# Substitutions in a minibinder against *Zymomonas mobilis* ribonuclease H

A strand tryptophan, its backbone open to hydrogen bonding, marks this site on ribonuclease H from *Zymomonas mobilis*. Beside it lies a helical surface of aromatic and basic residues. All structures and effects on binding described here come from computation, not experiment.

Target sequence: MPDSSTQDKIVMIATDGACKGNPGFGGWGALLRYQGHEKAISGSENPTTNNRMELQAVIEALSCLKKPCQIELSTDSKYVMDGLTRWIHGWQKNGWLTAAKKPVKNADLWKQLLALTRQHDIAWKWVKGHAGHPDNERADQLASDAAIALMQQEKA

Starting 86-residue minibinder: QRLRELLSSPEMRRYRRQFRSLGDDAKIDGVLSQLAAQFRDEIDVELIADYLRRRFGIRVSRAEIERRYRRARRELAEYDYEEAYQ

Predicted structure:
Amino acid sequence: MPDSSTQDKIVMIATDGACKGNPGFGGWGALLRYQGHEKAISGSENPTTNNRMELQAVIEALSCLKKPCQIELSTDSKYVMDGLTRWIHGWQKNGWLTAAKKPVKNADLWKQLLALTRQHDIAWKWVKGHAGHPDNERADQLASDAAIALMQQEKA
Amino acid sequence: QRLRELLSSPEMRRYRRQFRSLGDDAKIDGVLSQLAAQFRDEIDVELIADYLRRRFGIRVSRAEIERRYRRARRELAEYDYEEAYQ
Repeated sequence: MPDSSTQDKIVMIATDGACKGNPGFGGWGALLRYQGHEKAISGSENPTTNNRMELQAVIEALSCLKKPCQIELSTDSKYVMDGLTRWIHGWQKNGWLTAAKKPVKNADLWKQLLALTRQHDIAWKWVKGHAGHPDNERADQLASDAAIALMQQEKA
Repeated sequence: QRLRELLSSPEMRRYRRQFRSLGDDAKIDGVLSQLAAQFRDEIDVELIADYLRRRFGIRVSRAEIERRYRRARRELAEYDYEEAYQ
């Protein structure tokens, strides 16, 4: 996958997560596009939650990149966006604990995500789900298909 | 004094860069959440209003800044939000 650190070159990323039940069979998907090339990645997990799969999708997409990149990353997850904009600042200061002194849910994934975000120049974009954004619709299909495939495997 | 240092910090510059495409609410709330993580007491609301106007082009009332800052303070070491976003 071509990768560039120049200001004129941006990697476009769309991510999505899906889950059958909560908890249940989950899938994550991402589509990466750069200078006419594209790469689709996906994976699955059971049991999991939709919010974990939304985080996982972003983590896996960023982990694909072998060099610092300029990125425009689109997600329809308010959970991801609200965490990145609001919640992480307090969590980083308090050691990733809730008021009850228990680990913040999904702290493992939040920590991984934050480490990756520091390696790149990311412009975050929130998109409304099912609003005709083709790349996010493709990421959704990747996530959905992965969850279904895992479900079919475990039934057999 | 410490507020001015935080507003000019590398983290605040990174926030501005990373979230430049989001709406005003996300920009305001992110600034206030970063400040809430650093302060235990009240903030200079006029300084923050000026900062948001100068750096983000956002005009927001003093009362609204105070309301959002109180919310950010409540979120500081908060509950798991996952159930609300299912």

Initially, binder Gln18 pairs backbone to backbone with that tryptophan, target Trp124. Binder helix 3 lies against target Arg86 and His89, while helix 6 reaches target Trp87. Each candidate is built on the baseline, the best design so far.

## 1. Q34M and Q38E

In binder helix 3, Gln34 rests against target His89 and Gln38 grazes target Lys93. The Q34M/Q38E variant is predicted to bind better and becomes the baseline. Met34 stays on His89, while Glu38 hydrogen-bonds to that histidine and forms a salt bridge with Lys93. Charge pairing plausibly helps, although neither substitution is tested alone.

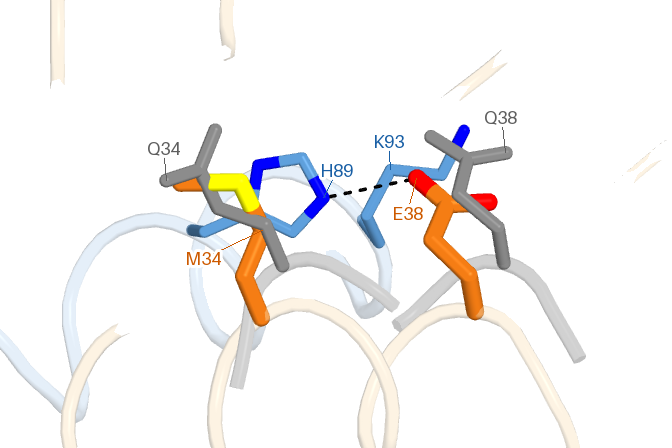
Q34M and Q38E beside target His89 and Lys93, with old side chains gray, new ones orange and target residues blue. Each close-up shows one of several predicted models, with close polar atoms joined by dashes; the text goes by what most predictions agree on, which may be fewer bonds.

## 2. Q18L and F19Y

In binder helix 2, Gln18 pairs with target Trp124, and Phe19 sits among target Met81, Leu84, Thr85 and Trp124. The binder with Q18L and F19Y should bind less avidly than the baseline and is set aside. Leu18 touches Trp124 but loses the backbone bond, while Tyr19 hydrogen-bonds to target His89 and the Thr85 backbone. The lost pairing may outweigh these additions.

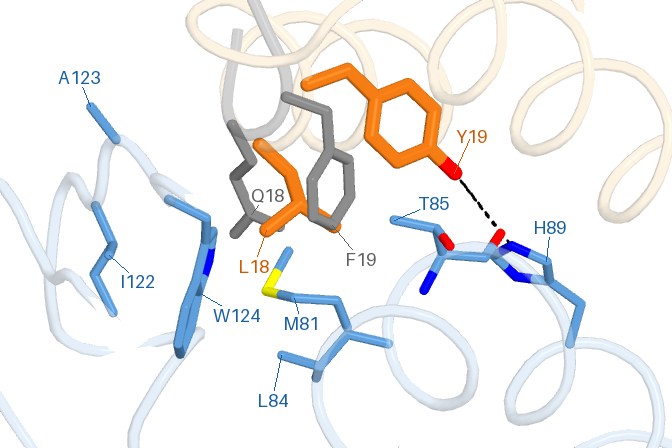
Q18L and F19Y with target Leu84, Thr85, His89 and Trp124.

## 3. F19Y and M34L

Binder Phe19 occupies the patch around target Leu84 and Thr85, and Met34 leans on target His89. Once F19Y and M34L are made, the modelled interaction is strengthened, and both carry forward. Tyr19 hydrogen-bonds to His89 and the backbone of Leu84 and Thr85, while Leu34 keeps the histidine contact. The hydroxyl probably satisfies polar groups that phenylalanine cannot, which casts suspicion on Q18L in candidate 2.

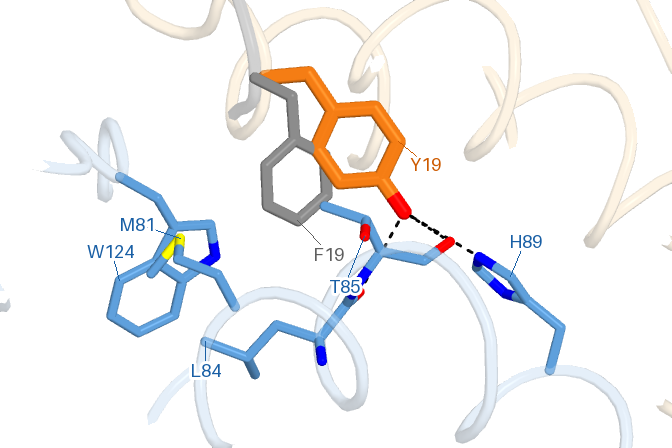
F19Y among target Met81, Leu84, Thr85, His89 and Trp124.

## 4. Y15F and Q18V

Binder Tyr15 contacts target Ile88 and His89 and hydrogen-bonds to Gln92; binder Gln18 bonds to target Trp124 through both backbone and side chain. Y15F with Q18V is predicted to leave a far poorer binder, so the baseline stands. Phe15 keeps the packing without the Gln92 bond, Val18 scarcely reaches Trp124, and binder Tyr19 loses its bonds to the target backbone. This broad loss of hydrogen bonding is the likely cause.

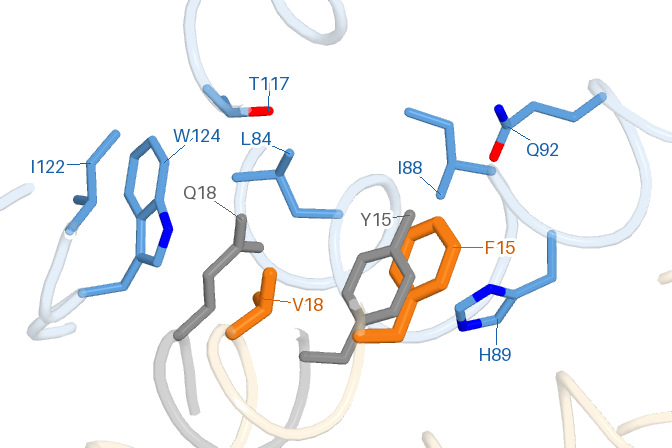
Y15F and Q18V with target Ile88, His89, Gln92 and Trp124.

## 5. Q18V and A26M

Binder Gln18 bonds to target Trp124, while Ala26 in helix 3 only brushes target Thr85. The computed effect of Q18V and A26M on binding is strongly negative, and neither is kept. Met26 reaches target Trp126. Val18 retains the backbone pairing but cannot make the side-chain bond. Its presence in both large losses suggests that a nonpolar, β-branched residue suits this helical position poorly.

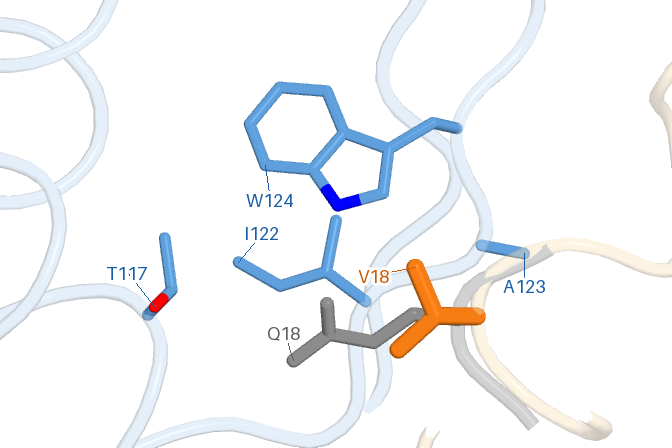
Q18V near target Thr117, Ile122, Ala123 and Trp124.

## 6. E82S and Y85Q

In binder helix 6, Glu82 grazes target Lys105, and Tyr85 lies against target Lys78, Tyr79, Asp82 and Trp87. The E82S/Y85Q variant shows no predicted gain or loss and is not adopted. Ser82 remains peripheral, while Gln85 contacts Lys105 and bonds through its backbone to target Asn22. New contacts, including binder Tyr81 against target Thr98, may offset the lost aromatic packing.

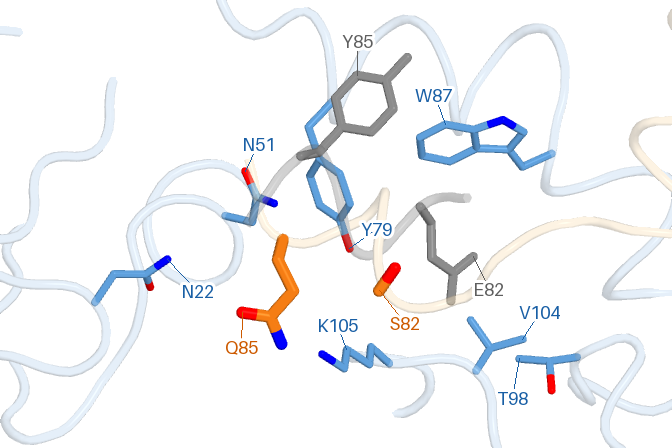
E82S and Y85Q with target Asn22, Tyr79, Trp87 and Lys105.

## 7. Y19F and A77E

Binder Tyr19 hydrogen-bonds to target Leu84, Thr85 and His89, and Ala77 in helix 5 skims target Ala99. With Y19F and A77E, the binder is expected to bind less avidly, leaving the baseline in place. Phe19 still fills the patch but makes none of those bonds, and Glu77 gains no firm contact. The missing hydroxyl is the likelier explanation.

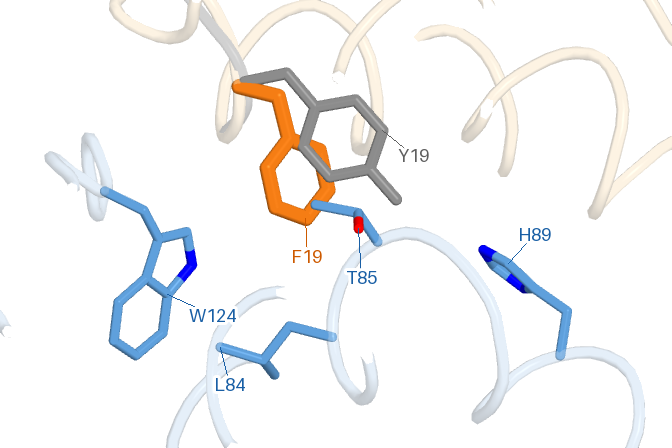
Y19F beside target Leu84, Thr85, His89 and Trp124.

## 8. Q18E and V60P

Binder Gln18 engages target Trp124, whereas Val60, in a binder loop, has no lasting target contact. After Q18E and V60P, the modelled interaction is essentially preserved, and the baseline is retained. Glu18 reproduces the backbone and side-chain bonds, and Pro60 stays off the interface. Glutamate's similar shape and ability to accept a hydrogen bond probably let it replace glutamine.

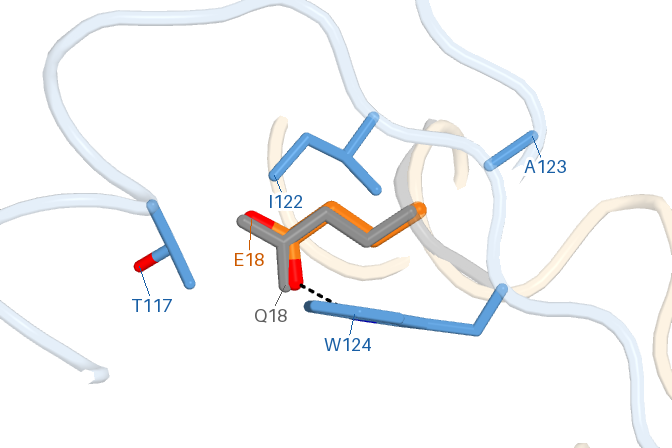
Q18E near target Thr117, Ile122, Ala123 and Trp124.

## 9. Y15S and S21I

Binder Tyr15 meets target Ile88, His89 and Gln92, while loop residue Ser21 lightly touches target Ala123 and Trp124. Y15S and S21I are predicted to leave binding about unchanged and are not carried forward. Ser15 hardly reaches His89, but Ile21 settles against target Glu72, Ala123, Trp124 and Lys125. A gain on the strand may balance a loss on the helix.

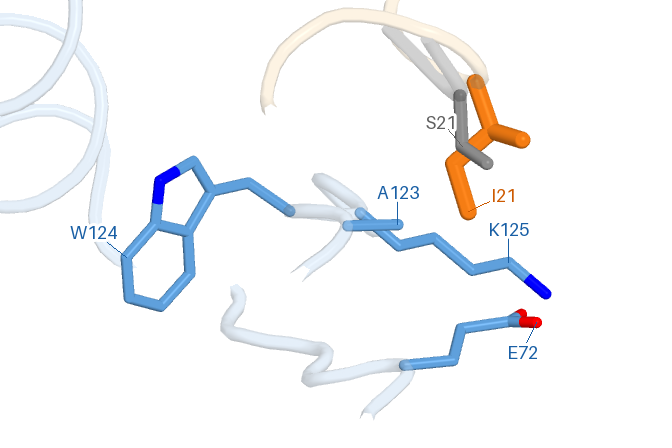
S21I with target Glu72, Ala123, Trp124 and Lys125.

## 10. Q18F and E83R

Binder Gln18 hydrogen-bonds to target Trp124, and Glu83 in helix 6 brushes target Lys105. The predicted effect of Q18F and E83R is negative, so both are dropped. Phe18 lies against target Leu84, Thr85 and Trp124 without those bonds, and Arg83 finds no steady partner. Nonpolar contact again seems a poor replacement at position 18, though the charge reversal may contribute.

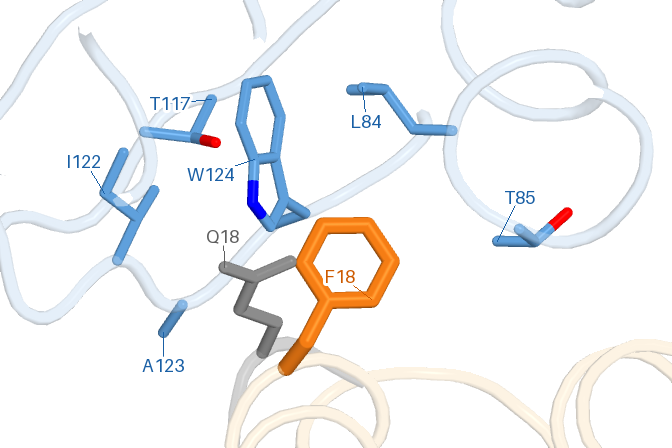
Q18F among target Leu84, Thr85, Ile122 and Trp124.

## 11. L34W and I65A

Binder Leu34 rests on target His89; Ile65 in helix 5 has no stable target contact. The L34W/I65A variant is discarded, with far worse predicted binding. Trp34 still touches His89, but binder Tyr15 loses its packing against target Ile88 and His89. The indole may crowd this region, or Ala65 may loosen the binder's fold; the contacts cannot distinguish these possibilities.

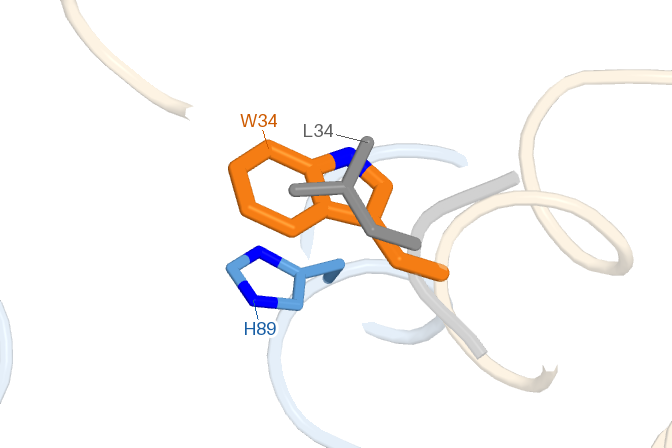
L34W beside target His89.

## 12. L34M and F56M

Binder Leu34 contacts target His89, and Phe56 in helix 4 lies outside the interface. The binder with L34M and F56M should bind slightly more avidly and becomes the baseline. Met34 keeps the histidine contact, and Met56 makes no steady target contact. Binder Tyr19 gains packing against target Leu84 and Trp124 but loses its Thr85 backbone bond. Subtle repacking may explain the gain, which cannot be assigned to either substitution.

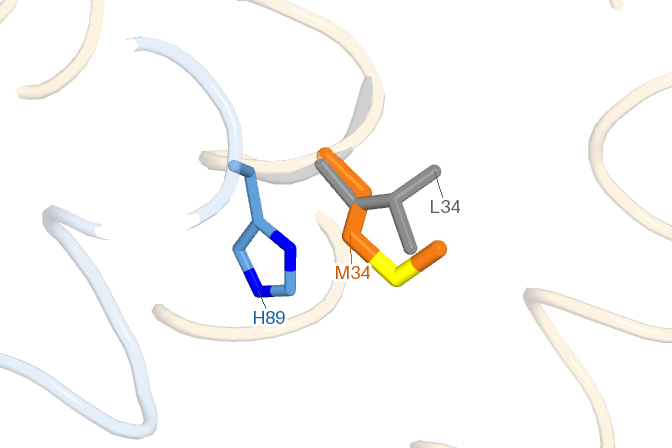
L34M beside target His89.

## 13. Y15F and E82P

Binder Tyr15 engages target Ile88, His89 and Gln92, while binder Glu82 hydrogen-bonds to target Asn51 and touches Lys105. Once Y15F and E82P are made, the computed interaction is slightly undermined, and the baseline stays. Phe15 shifts to target Thr85, and Pro82 has no lasting contact. Lost polar interactions at either position could account for the decline.

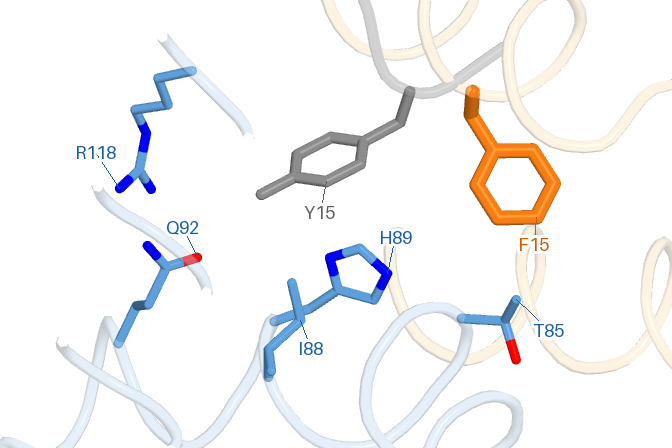
Y15F with target Thr85, Ile88, His89 and Gln92.

## 14. Y19F and E82P

Binder Tyr19 bonds to target His89 and the Leu84 backbone, and binder Glu82 to target Asn51. Y19F with E82P is predicted to give a poorer binder and is not kept. Phe19 retains only packing contacts, while Pro82 meets target Trp91 and Lys105. Together with candidate 7, this supports a role for the Tyr19 hydroxyl without isolating it.

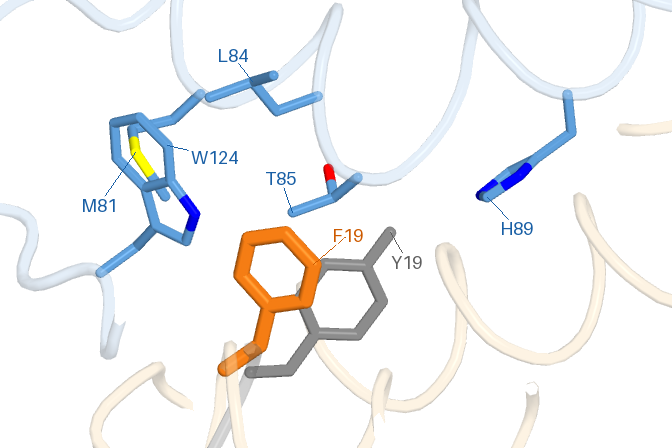
Y19F among target Met81, Leu84, Thr85, His89 and Trp124.

## 15. I43A and E75D

Binder loop residue Ile43 has no steady target partner, and Glu75 in helix 5 forms a salt bridge with target Arg86. The computed effect of I43A and E75D is neutral, so the baseline stands. Ala43 remains off the interface and Asp75 keeps the bridge, suggesting that a shorter acid suffices here.

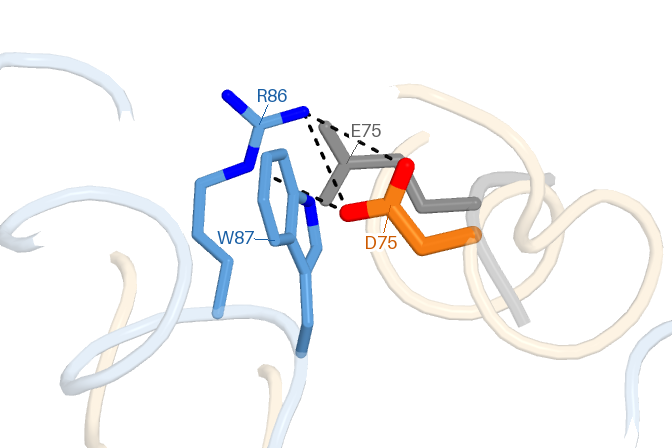
E75D beside target Arg86 and Trp87.

## 16. M34Q and Y85D

Binder Met34 touches target His89; binder Tyr85 nestles against target Lys78, Tyr79 and Trp87 and hydrogen-bonds to Asp82. The M34Q/Y85D variant brings no predicted gain or loss and is set aside. Gln34 stays on His89, while Asp85 hydrogen-bonds to target Thr49, Asn51 and Asn106. This polar network may compensate for the missing ring.

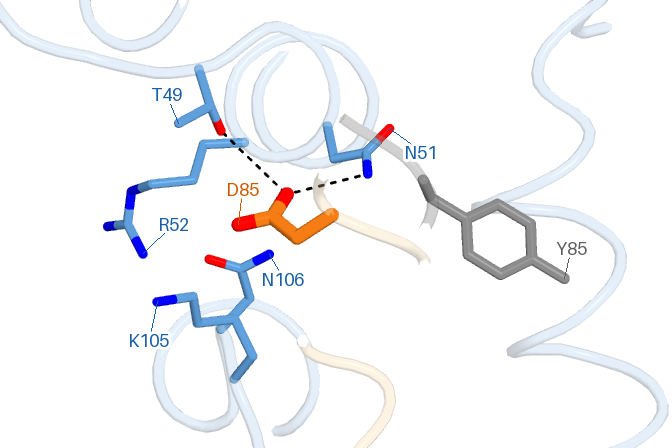
Y85D near target Thr49, Asn51, Lys105 and Asn106, with the old binder superimposed on the new pose.

## 17. M12A and Y15F

In binder helix 2, Met12 makes no sustained target contact, while Tyr15 meets target Ile88, His89 and Gln92. The binder with M12A and Y15F should bind about as avidly as the baseline, which is retained. Ala12 gains no partner, Phe15 moves to target Thr85, and binder Tyr19 loses its hydrogen bonds. The contacts do not readily explain why these losses are tolerated.

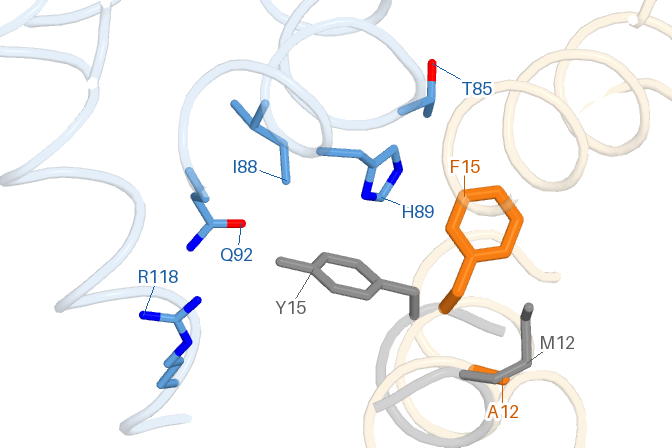
M12A and Y15F with target Thr85, Ile88, His89 and Gln92.

## 18. Y15F and E83A

Binder Tyr15 hydrogen-bonds to target Gln92, and binder Glu83 forms a salt bridge with target Lys105. With Y15F and E83A in place, the modelled interaction is weakened, and neither carries forward. Phe15 again shifts to target Thr85, while Ala83 loses contact. Because Y15F is tolerated in candidate 17, the lost salt bridge is the more likely cause.

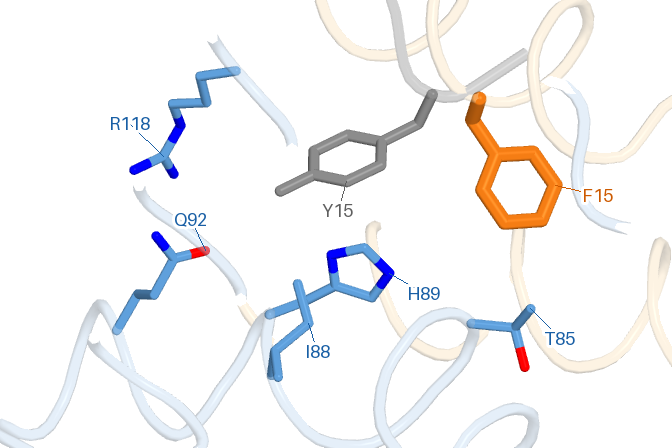
Y15F near target Thr85, His89, Gln92 and Arg118.

## 19. L22H and E75Q

Binder loop residue Leu22 lies against target Met81, Trp124 and Lys125, and binder Glu75 pairs with target Arg86. L22H and E75Q are predicted to leave a far poorer binder and are dropped. His22 keeps Met81 but trades its other packing for a bond to the Trp124 backbone. Gln75 hydrogen-bonds to Arg86 without pairing its charge. Reduced hydrophobic contact, the lost salt bridge or both may be responsible.

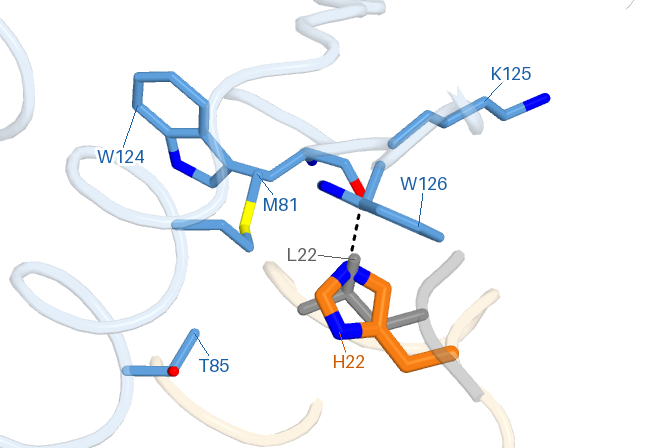
L22H with target Met81, Trp124 and Lys125.

## The resulting design and what the predictions favor

Candidate 12 is the best overall. It differs from the start by F19Y, Q34M, Q38E and F56M and is predicted to bind far better, with a confidently modelled interface.

Final sequence: QRLRELLSSPEMRRYRRQYRSLGDDAKIDGVLSMLAAEFRDEIDVELIADYLRRRMGIRVSRAEIERRYRRARRELAEYDYEEAYQ

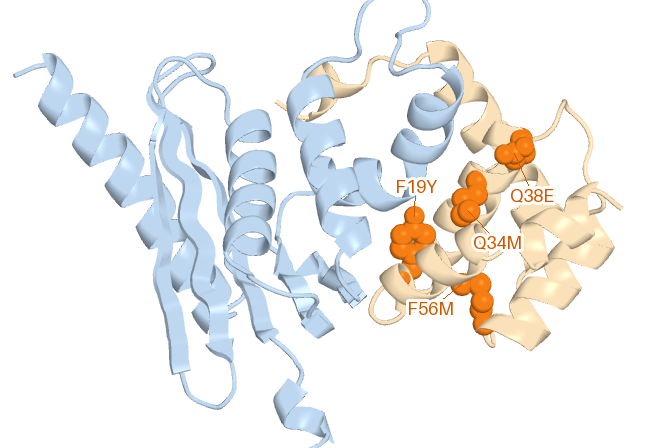
The final complex, with the target pale blue, the binder pale orange and side chains that differ from the start as orange spheres.

Along binder helix 2 and the following loop, the predictions favor glutamine or glutamate at position 18 to bond with target Trp124, tyrosine at 19 to reach target His89 and the Leu84 backbone, and leucine at 22 against target Met81 and Trp124. Binder position 34 accommodates a medium-sized side chain on His89. Acidic residues at binder positions 38, 75 and 83 complement target Lys93, Arg86 and Lys105, respectively. Binder positions 15 and 85 appear more permissive when other contacts compensate.

Because the substitutions come in pairs, individual preferences remain inferences. Within that limit, the predictions argue against nonpolar residues at binder position 18, removing the Tyr19 hydroxyl, combining a bulky residue at 34 with a truncated Ile65, placing histidine at 22, and neutralizing the acids at 75 and 83.